The binder covers a surface of the target built mostly from strands, where a hydrophobic patch of tyrosine, valine, methionine and leucine side chains is accompanied by acidic residues. The target is a DUF1934 domain-containing protein from Lactobacillus, and the binder is a nanobody.

Target sequence: MKEVKLKFKSTIKQENDSETFEKEAIAEVEELTSGFRIKYLEDQEIPVKMLIKDQKLIINRGFMPSNYSLLKLELGEKKNCKYVVNNRQMDLTSVTNRLQVTKIDEKTKIEVEYDLFSGLYLVGNYAVSLLFS

Starting nanobody: DVQLVESGGGLVQPGGSLRLSCAASESIRSINELAWYRQGPGEQRELVAVIVLGRLTMYADSVKGRFTISRDNAKNMVYLLMSNLRPEDTAVYYCNRNLRRPWGQGTQVTVSS

Computed backbone of the complex, before any changes:
């Protein structure tokens, strides 16, 4: 496990409204044969675990079993995701349009673009990039 | 680093209405879960309403059909519109994200005839 500064850039689009924001965190990164495990505390408090491997990105965030989310992103696939708030589950479906890992000059950049649906209802469009060395 | 400040509580008669406000110090568009909780006298804090990803809502059974959570991204505000209030709704109401500590001071709602 390697400790790195993780930089996020995210764009969220809902209807005709969008916002881009940037955040940083100290993260632990483990390089795998074909991907990465990333662990950090969001807002210094909320555990986040990410697994990036083989055109898949899985994000487990929060405190199991009562208050957490599981986001599964797989390029070209519909995946079941969930948000659990106070032991009550909301089901979502992801559609991933881009997932790319690039290494340049000892820096790793992970870019993902996806849509989230509740049934047929589009919740939003998301573009996220992560950068670390 | 987002601060949330509750307001809008007060004394109201049964059957009345109130709108609670939660002012955020920064943009709330990136916040996945924003929720109202309440704590009555001698009770544990309980979830009242949540808005997930700015679009999906969920309510405690005791308030379903009477309360509405909403979000105004331009004003960085979250609201709880409470209608047909009952004495059992008497509590301190808190706005919170992701169960983050510390909790705010809350805003007192008292429903009394």
């Amino acid at each position: 496990m390697k400790e790195v500064k993780l930089k996020f850039k995210s764009t969220i689009k809902q209807e005709n409204d969008s916002e881009t924001f940037e955040k940083e965190a100290i993260a632990e990164v483990e390089e795998l044969t074909s991907g990465f495990r990333i662990k950090y505390l969001e807002d210094q408090e909320i555990p986040v675990k990410m697994l990036i491997k083989d055109q898949k990105l899985i994000i487990n965030r929060g405190f199991m079993p009562s208050n957490y989310s599981l986001l599964k992103l797989e390029l070209g696939e519909k995946k079941n995701c969930k948000y659990v708030v106070n032991n009550r589950q909301m089901d979502l479906t992801s559609v991933t349009n881009r997932l790319q890992v690039t290494k340049i000059d000892e820096k790793t950049k992970i870019e993902v673009e996806y849509d989230l649906f509740s049934g047929l209802y589009l919740v939003g469009n998301y573009a996220v990039s992560l950068l670390f060395s | 680093d987002v601060q949330l400040v509750e307001s809008g509580g007060g004394l109201v008669q049964p059957g009345g209405s109130l709108r609670l406000s939660c002012a955020a110090s920064e943009s709330i568009r990136s916040i996945n879960e924003l929720a109202w909780y309440r704590q009555g006298p001698g009770e544990q804090r309980e979830l009242v309403a949540v808005i997930v990803l700015g679009r999906l809502t969920m309510y405690a059974d005791s308030v379903k059909g009477r309360f509405t959570i909403s979000r105004d991204n331009a004003k960085n505000m979250v609201y709880l519109l409470m209608s047909n209030l009952r004495p059992e709704d008497t509590a301190v109401y808190y706005c919170n994200r992701n169960l983050r500590r510390p909790w705010g001071q809350g805003t007192q709602v008292t429903v009394s005839s």

The structures and binding changes described here are computed predictions, not experimental observations. Numbering is sequential along each chain and follows no antibody scheme. Each round alters the current lead, initially the starting nanobody.

## Round 1: L53T and N98Y

What happens with L53T in CDR2 and N98Y in CDR3? Binder Leu53 rests against target Tyr83 and Val123 and hydrogen-bonds through its backbone to Gln14, while binder Asn98 only grazes target Ile46 and Arg61.

The pair ranks worse and is dropped. Tyr98 reaches target Asn67 and Val85, but Thr53 loses Val123. Reduced hydrophobic packing may outweigh the gain, though neither substitution is tested alone.

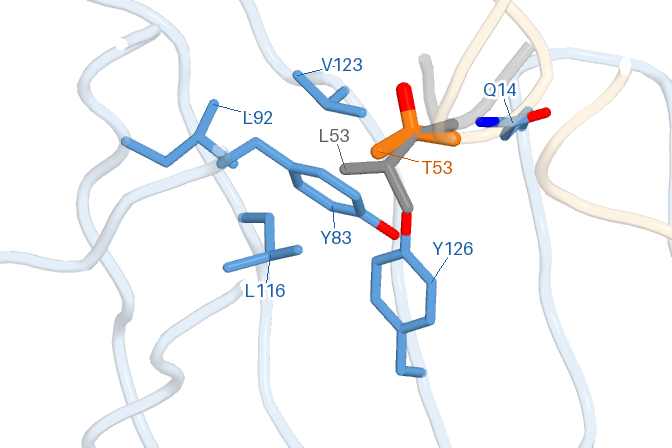
L53T near target Gln14, Tyr83 and Val123, with the old side chain gray, the new one orange and target residues blue. Only one of the repeated predictions is pictured each time, with dashes for its possible hydrogen bonds; only those that persist from model to model count as bonds in the text.

## Round 2: L53F and M58F

How do two aromatic rings, L53F and M58F, fare in CDR2? Binder Leu53 touches target Tyr83 and Val123, and binder Met58 lies against target Arg88 and Met90.

They are predicted to be harmful, so the lead stands. Phe53 adds target Leu92 and Leu116, and Phe58 keeps both partners, but binder Arg55 and Leu56 lose some packing. The rings may crowd their neighbours.

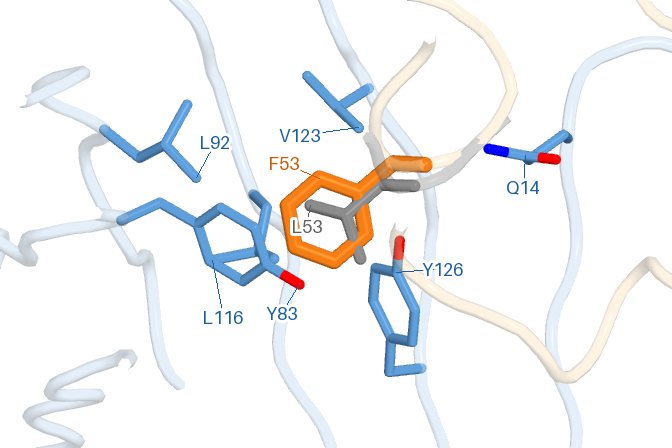
L53F among target Tyr83, Leu92, Leu116 and Val123.

## Round 3: R55Y and L56F

What about R55Y with L56F? Binder Arg55 lies along target Gln14, Glu15, Tyr121 and Val123, with a salt bridge to Glu15 and a hydrogen bond to Tyr121. Binder Leu56 covers target Met90, Leu92, Ser118, Tyr121 and Val123.

The design ranks about the same and is not kept. Tyr55 meets target Ser118, Tyr121 and Val123, while Phe56 lets go of the last two. Aromatic packing may offset the lost polar bonds.

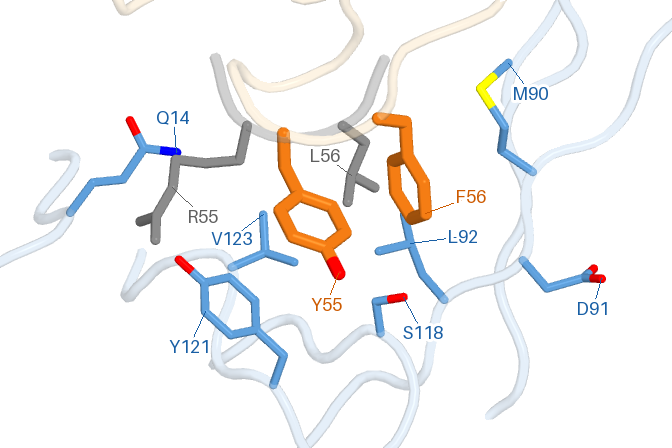
R55Y and L56F beside target Met90, Leu92, Ser118 and Tyr121.

## Round 4: R101Y

Does R101Y matter, given that this CDR3 arginine merely brushes target Glu45?

It is predicted to be harmless but no improvement, leaving the lead unchanged. Tyr101 hydrogen-bonds to target Asp43 and leans on Glu45 and Ile46. Binder Arg100 loses its salt bridge to target Glu45, so the effects may cancel.

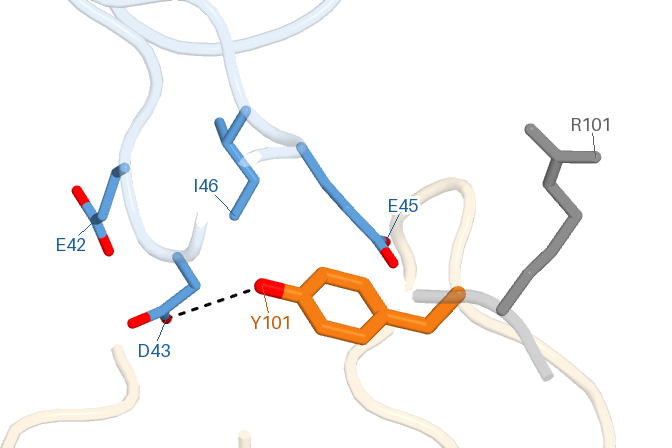
R101Y near target Asp43, Glu45 and Ile46.

## Round 5: R29F

What does R29F do in CDR1, where binder Arg29 forms salt bridges with target Asp17 and Glu19?

The substitution ranks better and enters the current lead. Phe29 spreads across target Ile12, Gln14, Asp17, Ser18, Glu19 and Phe21. Burying this strand surface is probably worth more than salt bridges that compete with water.

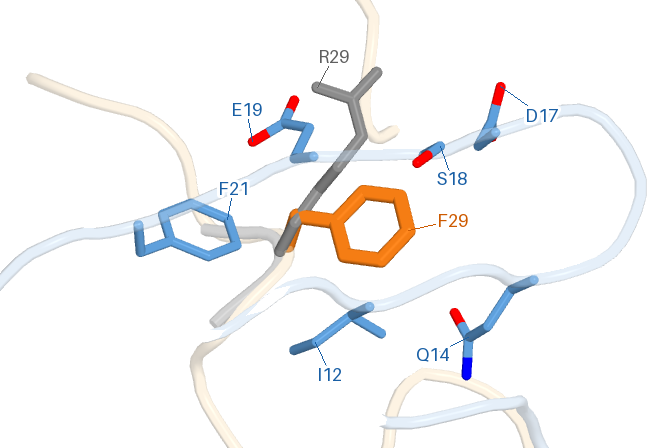
R29F with target Ile12, Asp17, Glu19 and Phe21.

## Round 6: R55G

How does the binder respond to R55G, which removes the side chain lying across target Gln14, Glu15, Tyr121 and Val123?

It ranks far worse, and Arg55 stays. Gly55 makes no lasting contact with the target. The likely cost is the uncovered surface, perhaps along with a more flexible CDR2.

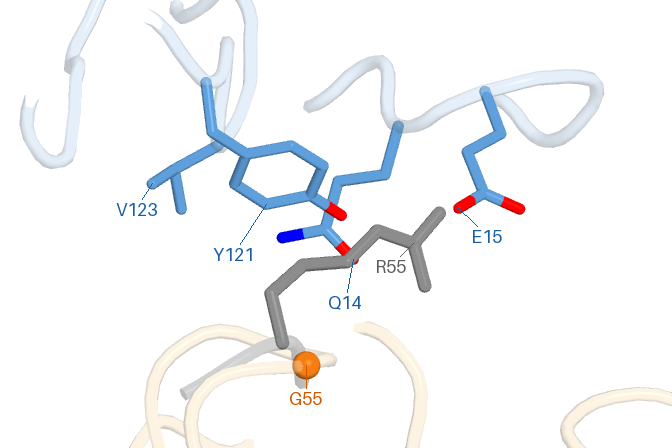
R55G beside target Gln14, Glu15, Tyr121 and Val123.

## Round 7: N32Q

Does lengthening a CDR1 amide with N32Q make a difference? Binder Asn32 touches and hydrogen-bonds to target Tyr83.

The ranking hardly moves, and the lead stands. Gln32 keeps the hydrogen bond and shifts its packing to target Arg61, apparently an even trade.

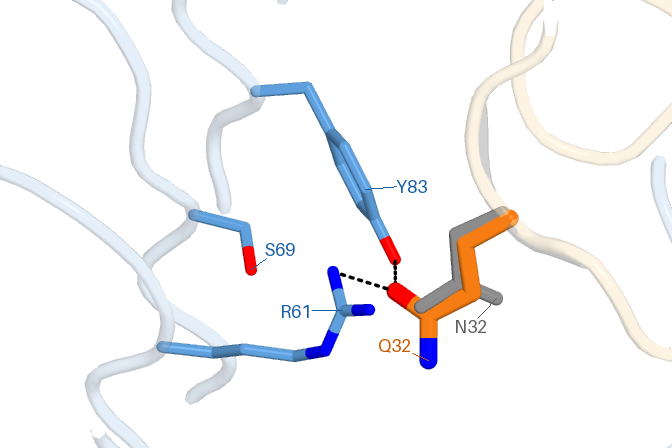
N32Q near target Arg61 and Tyr83.

## Round 8: N98G and R101Y

What if R101Y comes with N98G? In CDR3, Asn98 now rests on target Ile46, and Arg101 skims target Glu45.

Together they are predicted to be helpful, and both are carried forward. Tyr101 hydrogen-bonds to target Asp43 and covers Ile46, while Gly98 has no stable partner. Since R101Y alone was neutral on an earlier lead, glycine may give the loop room to seat the ring.

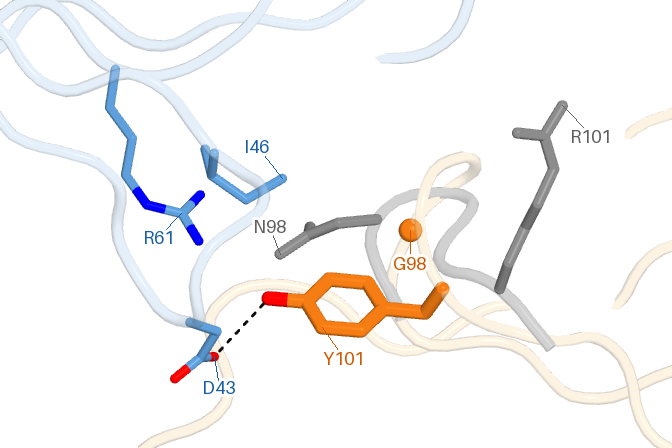
N98G and R101Y with target Asp43, Ile46 and Arg61.

## Round 9: F29Y, R100L and Y101V

How do F29Y, R100L and Y101V fare together? Binder Phe29 covers the target's strands around Ile12 and Glu19, Arg100 touches target Phe63, and Tyr101 engages target Asp43 and Ile46.

The trio ranks worse and is discarded. Leu100 keeps target Phe63, but Tyr29 retains only Ile12 and Glu19, and Val101 scarcely reaches the target. Either loss could be responsible.

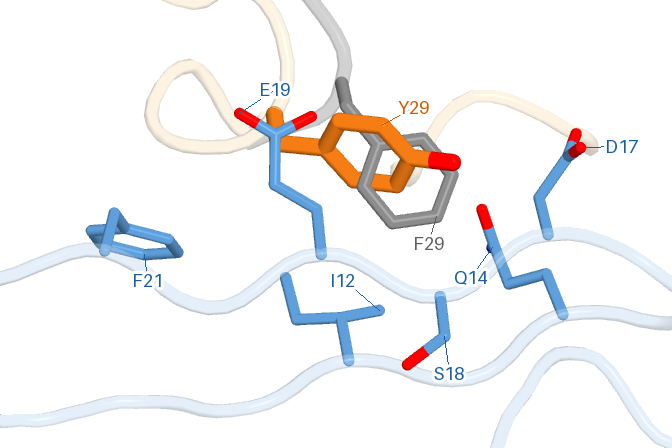
F29Y beside target Ile12, Gln14, Asp17 and Glu19.

## Round 10: S30G and R100Y

What follows from S30G and R100Y, where binder Ser30 meets target Phe21 and binder Arg100 meets target Phe63?

The pair is predicted to be harmless, without displacing the lead. Gly30 only grazes the target, but binder Phe29 picks up target Phe21, which may compensate. Tyr100 simply inherits the Phe63 contact.

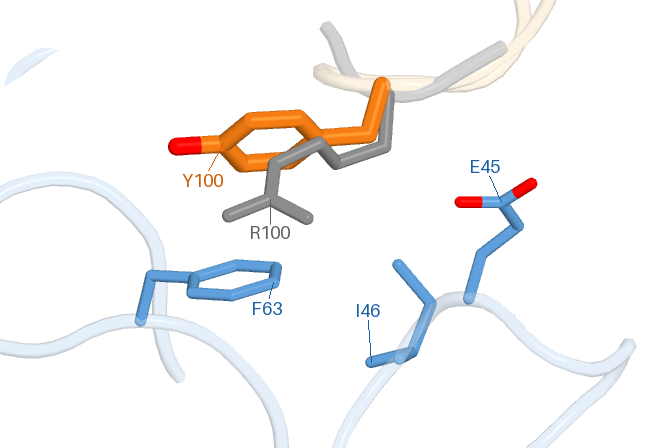
R100Y near target Glu45, Ile46 and Phe63.

## Round 11: T57I, L99P and R100Y

And R100Y alongside T57I and L99P? Binder Arg100 rests on target Phe63, while Thr57 and Leu99 lightly brush target Met90 and Asn67, respectively.

This combination ranks better and becomes the current lead. Pro99 and Tyr100 both settle against target Asn67, Tyr100 also holds Phe63, and Ile57 remains peripheral. Proline may stiffen CDR3 in a useful shape, although no single substitution can take the credit.

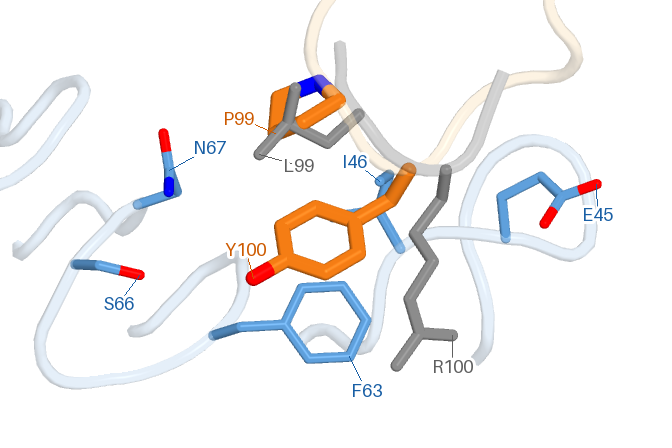
L99P and R100Y with target Phe63, Ser66 and Asn67.

## Round 12: Y59E

Does Y59E change anything in CDR2, where Tyr59 makes a backbone hydrogen bond to target Arg88?

It ranks about level and is not adopted. Glu59 keeps that bond and gains no salt bridge, suggesting that the backbone does the work here.

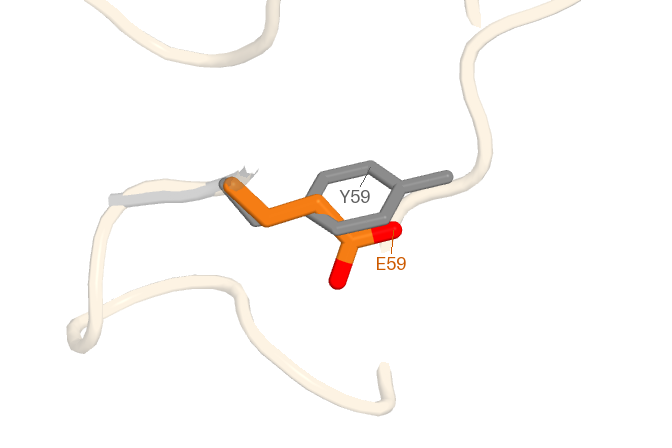
Y59E, with no target residue close enough to be drawn.

## Round 13: R55I

What does R55I do, given that binder Arg55 both packs against and forms polar bonds with target Glu15 and Tyr121?

It is predicted to be harmless, though the lead keeps arginine. Ile55 gives up the salt bridge and hydrogen bond yet still covers target Gln14, Glu15, Tyr121 and Val123. Set beside glycine, this suggests that coverage matters more than charge.

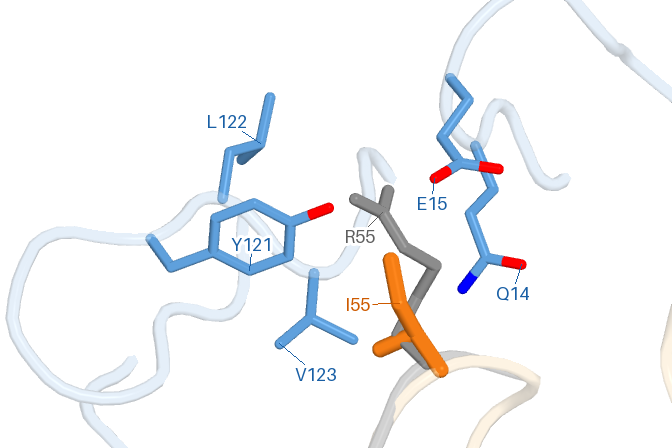
R55I against target Gln14, Glu15, Tyr121 and Val123.

## Round 14: S27N, S30I and R55K

How do S27N, S30I and R55K compare with the lead? Binder Ser27 hydrogen-bonds to target Glu19, Ser30 touches target Phe21, and Arg55 pairs with target Glu15.

They rank about the same and are left behind. Lys55 reproduces arginine's contacts, and Asn27 keeps the hydrogen bond. Ile30 adds target Ile12 and Glu19, a gain perhaps offset by packing lost at binder Leu53 and Leu56.

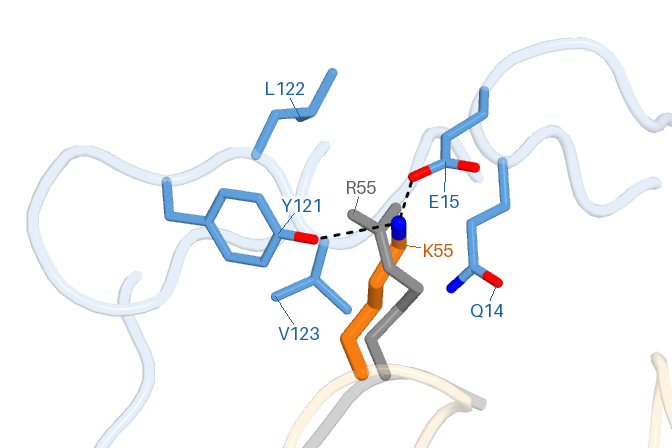
R55K beside target Gln14, Glu15, Tyr121 and Val123.

## Round 15: M58K, Y59D and P99Q

What comes of M58K, Y59D and P99Q? Binder Met58 nestles among target Val85, Arg88 and Met90, Tyr59 bonds through its backbone to Arg88, and Pro99 rests on target Asn67.

The set is predicted to be very harmful and is rejected. Asp59 and Gln99 preserve their contacts, but Lys58 retains only Met90. A positive charge probably sits poorly in a greasy site beside target Arg88, and losing proline's rigidity may also contribute.

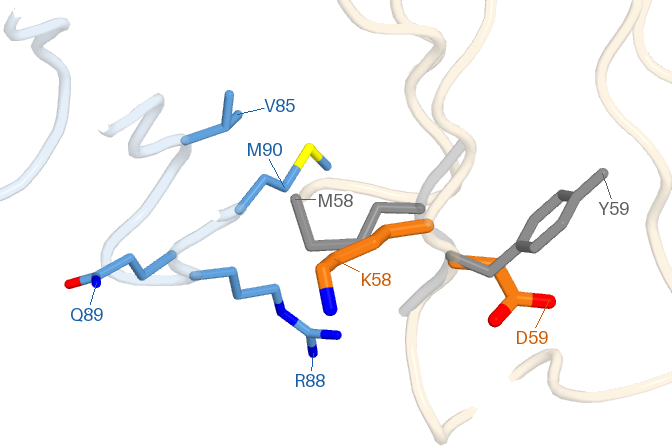
M58K and Y59D near target Val85, Arg88 and Met90.

## Round 16: S27N and R97L

What happens when S27N accompanies R97L? Binder Ser27 hydrogen-bonds to target Glu19, while Arg97 in CDR3 forms a salt bridge with target Asp43 but also sits near the like-charged Lys23.

The design ranks worse, so the lead stands. Asn27 keeps its bond, whereas Leu97 loses touch with the target. With S27N tolerated in round 14, the missing salt bridge is the likelier cause.

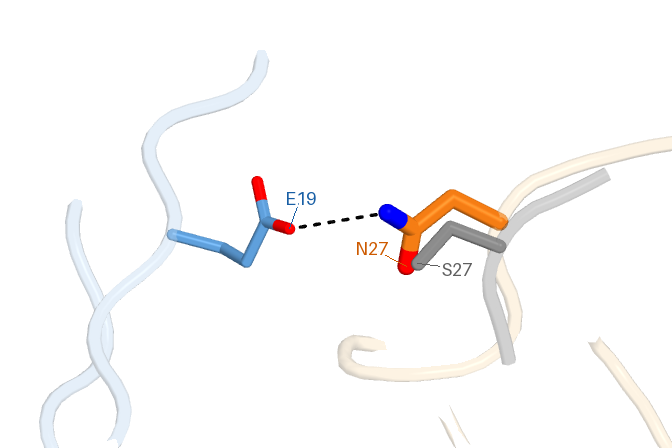
S27N beside target Glu19.

## What this target wants

The best design is the lead from round 11, carrying R29F, T57I, N98G, L99P, R100Y and R101Y. It ranks far better than the start, and its interface is predicted with confidence.

Final nanobody: DVQLVESGGGLVQPGGSLRLSCAASESIFSINELAWYRQGPGEQRELVAVIVLGRLIMYADSVKGRFTISRDNAKNMVYLLMSNLRPEDTAVYYCNRGPYYPWGQGTQVTVSS

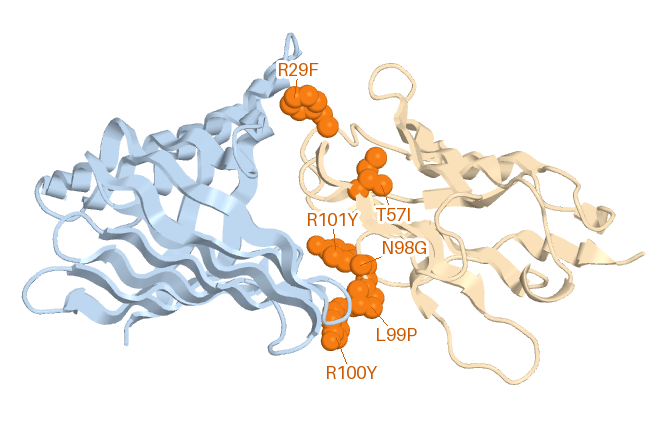
The final complex, with the target pale blue, the binder pale orange and side chains that differ from the start as orange spheres.

In CDR1, the predictions favor phenylalanine at position 29, lying over the target's strands around Ile12 and Glu19. In CDR2, they favor leucine at 53 and methionine at 58 against the hydrophobic patch, and a side chain at 55, charged or not, large enough to cover target Tyr121 and Val123. In CDR3, they favor Arg97 and Tyr101 engaging target Asp43, with Gly98, Pro99 and Tyr100 between them, although that evidence comes from combined substitutions. Binder positions 32 and 59 appear more tolerant.

The clearest thing to avoid is glycine at 55. The grouped substitutions also argue, less directly, against threonine at 53, paired phenylalanines at 53 and 58, lysine at 58 and the loss of Arg97.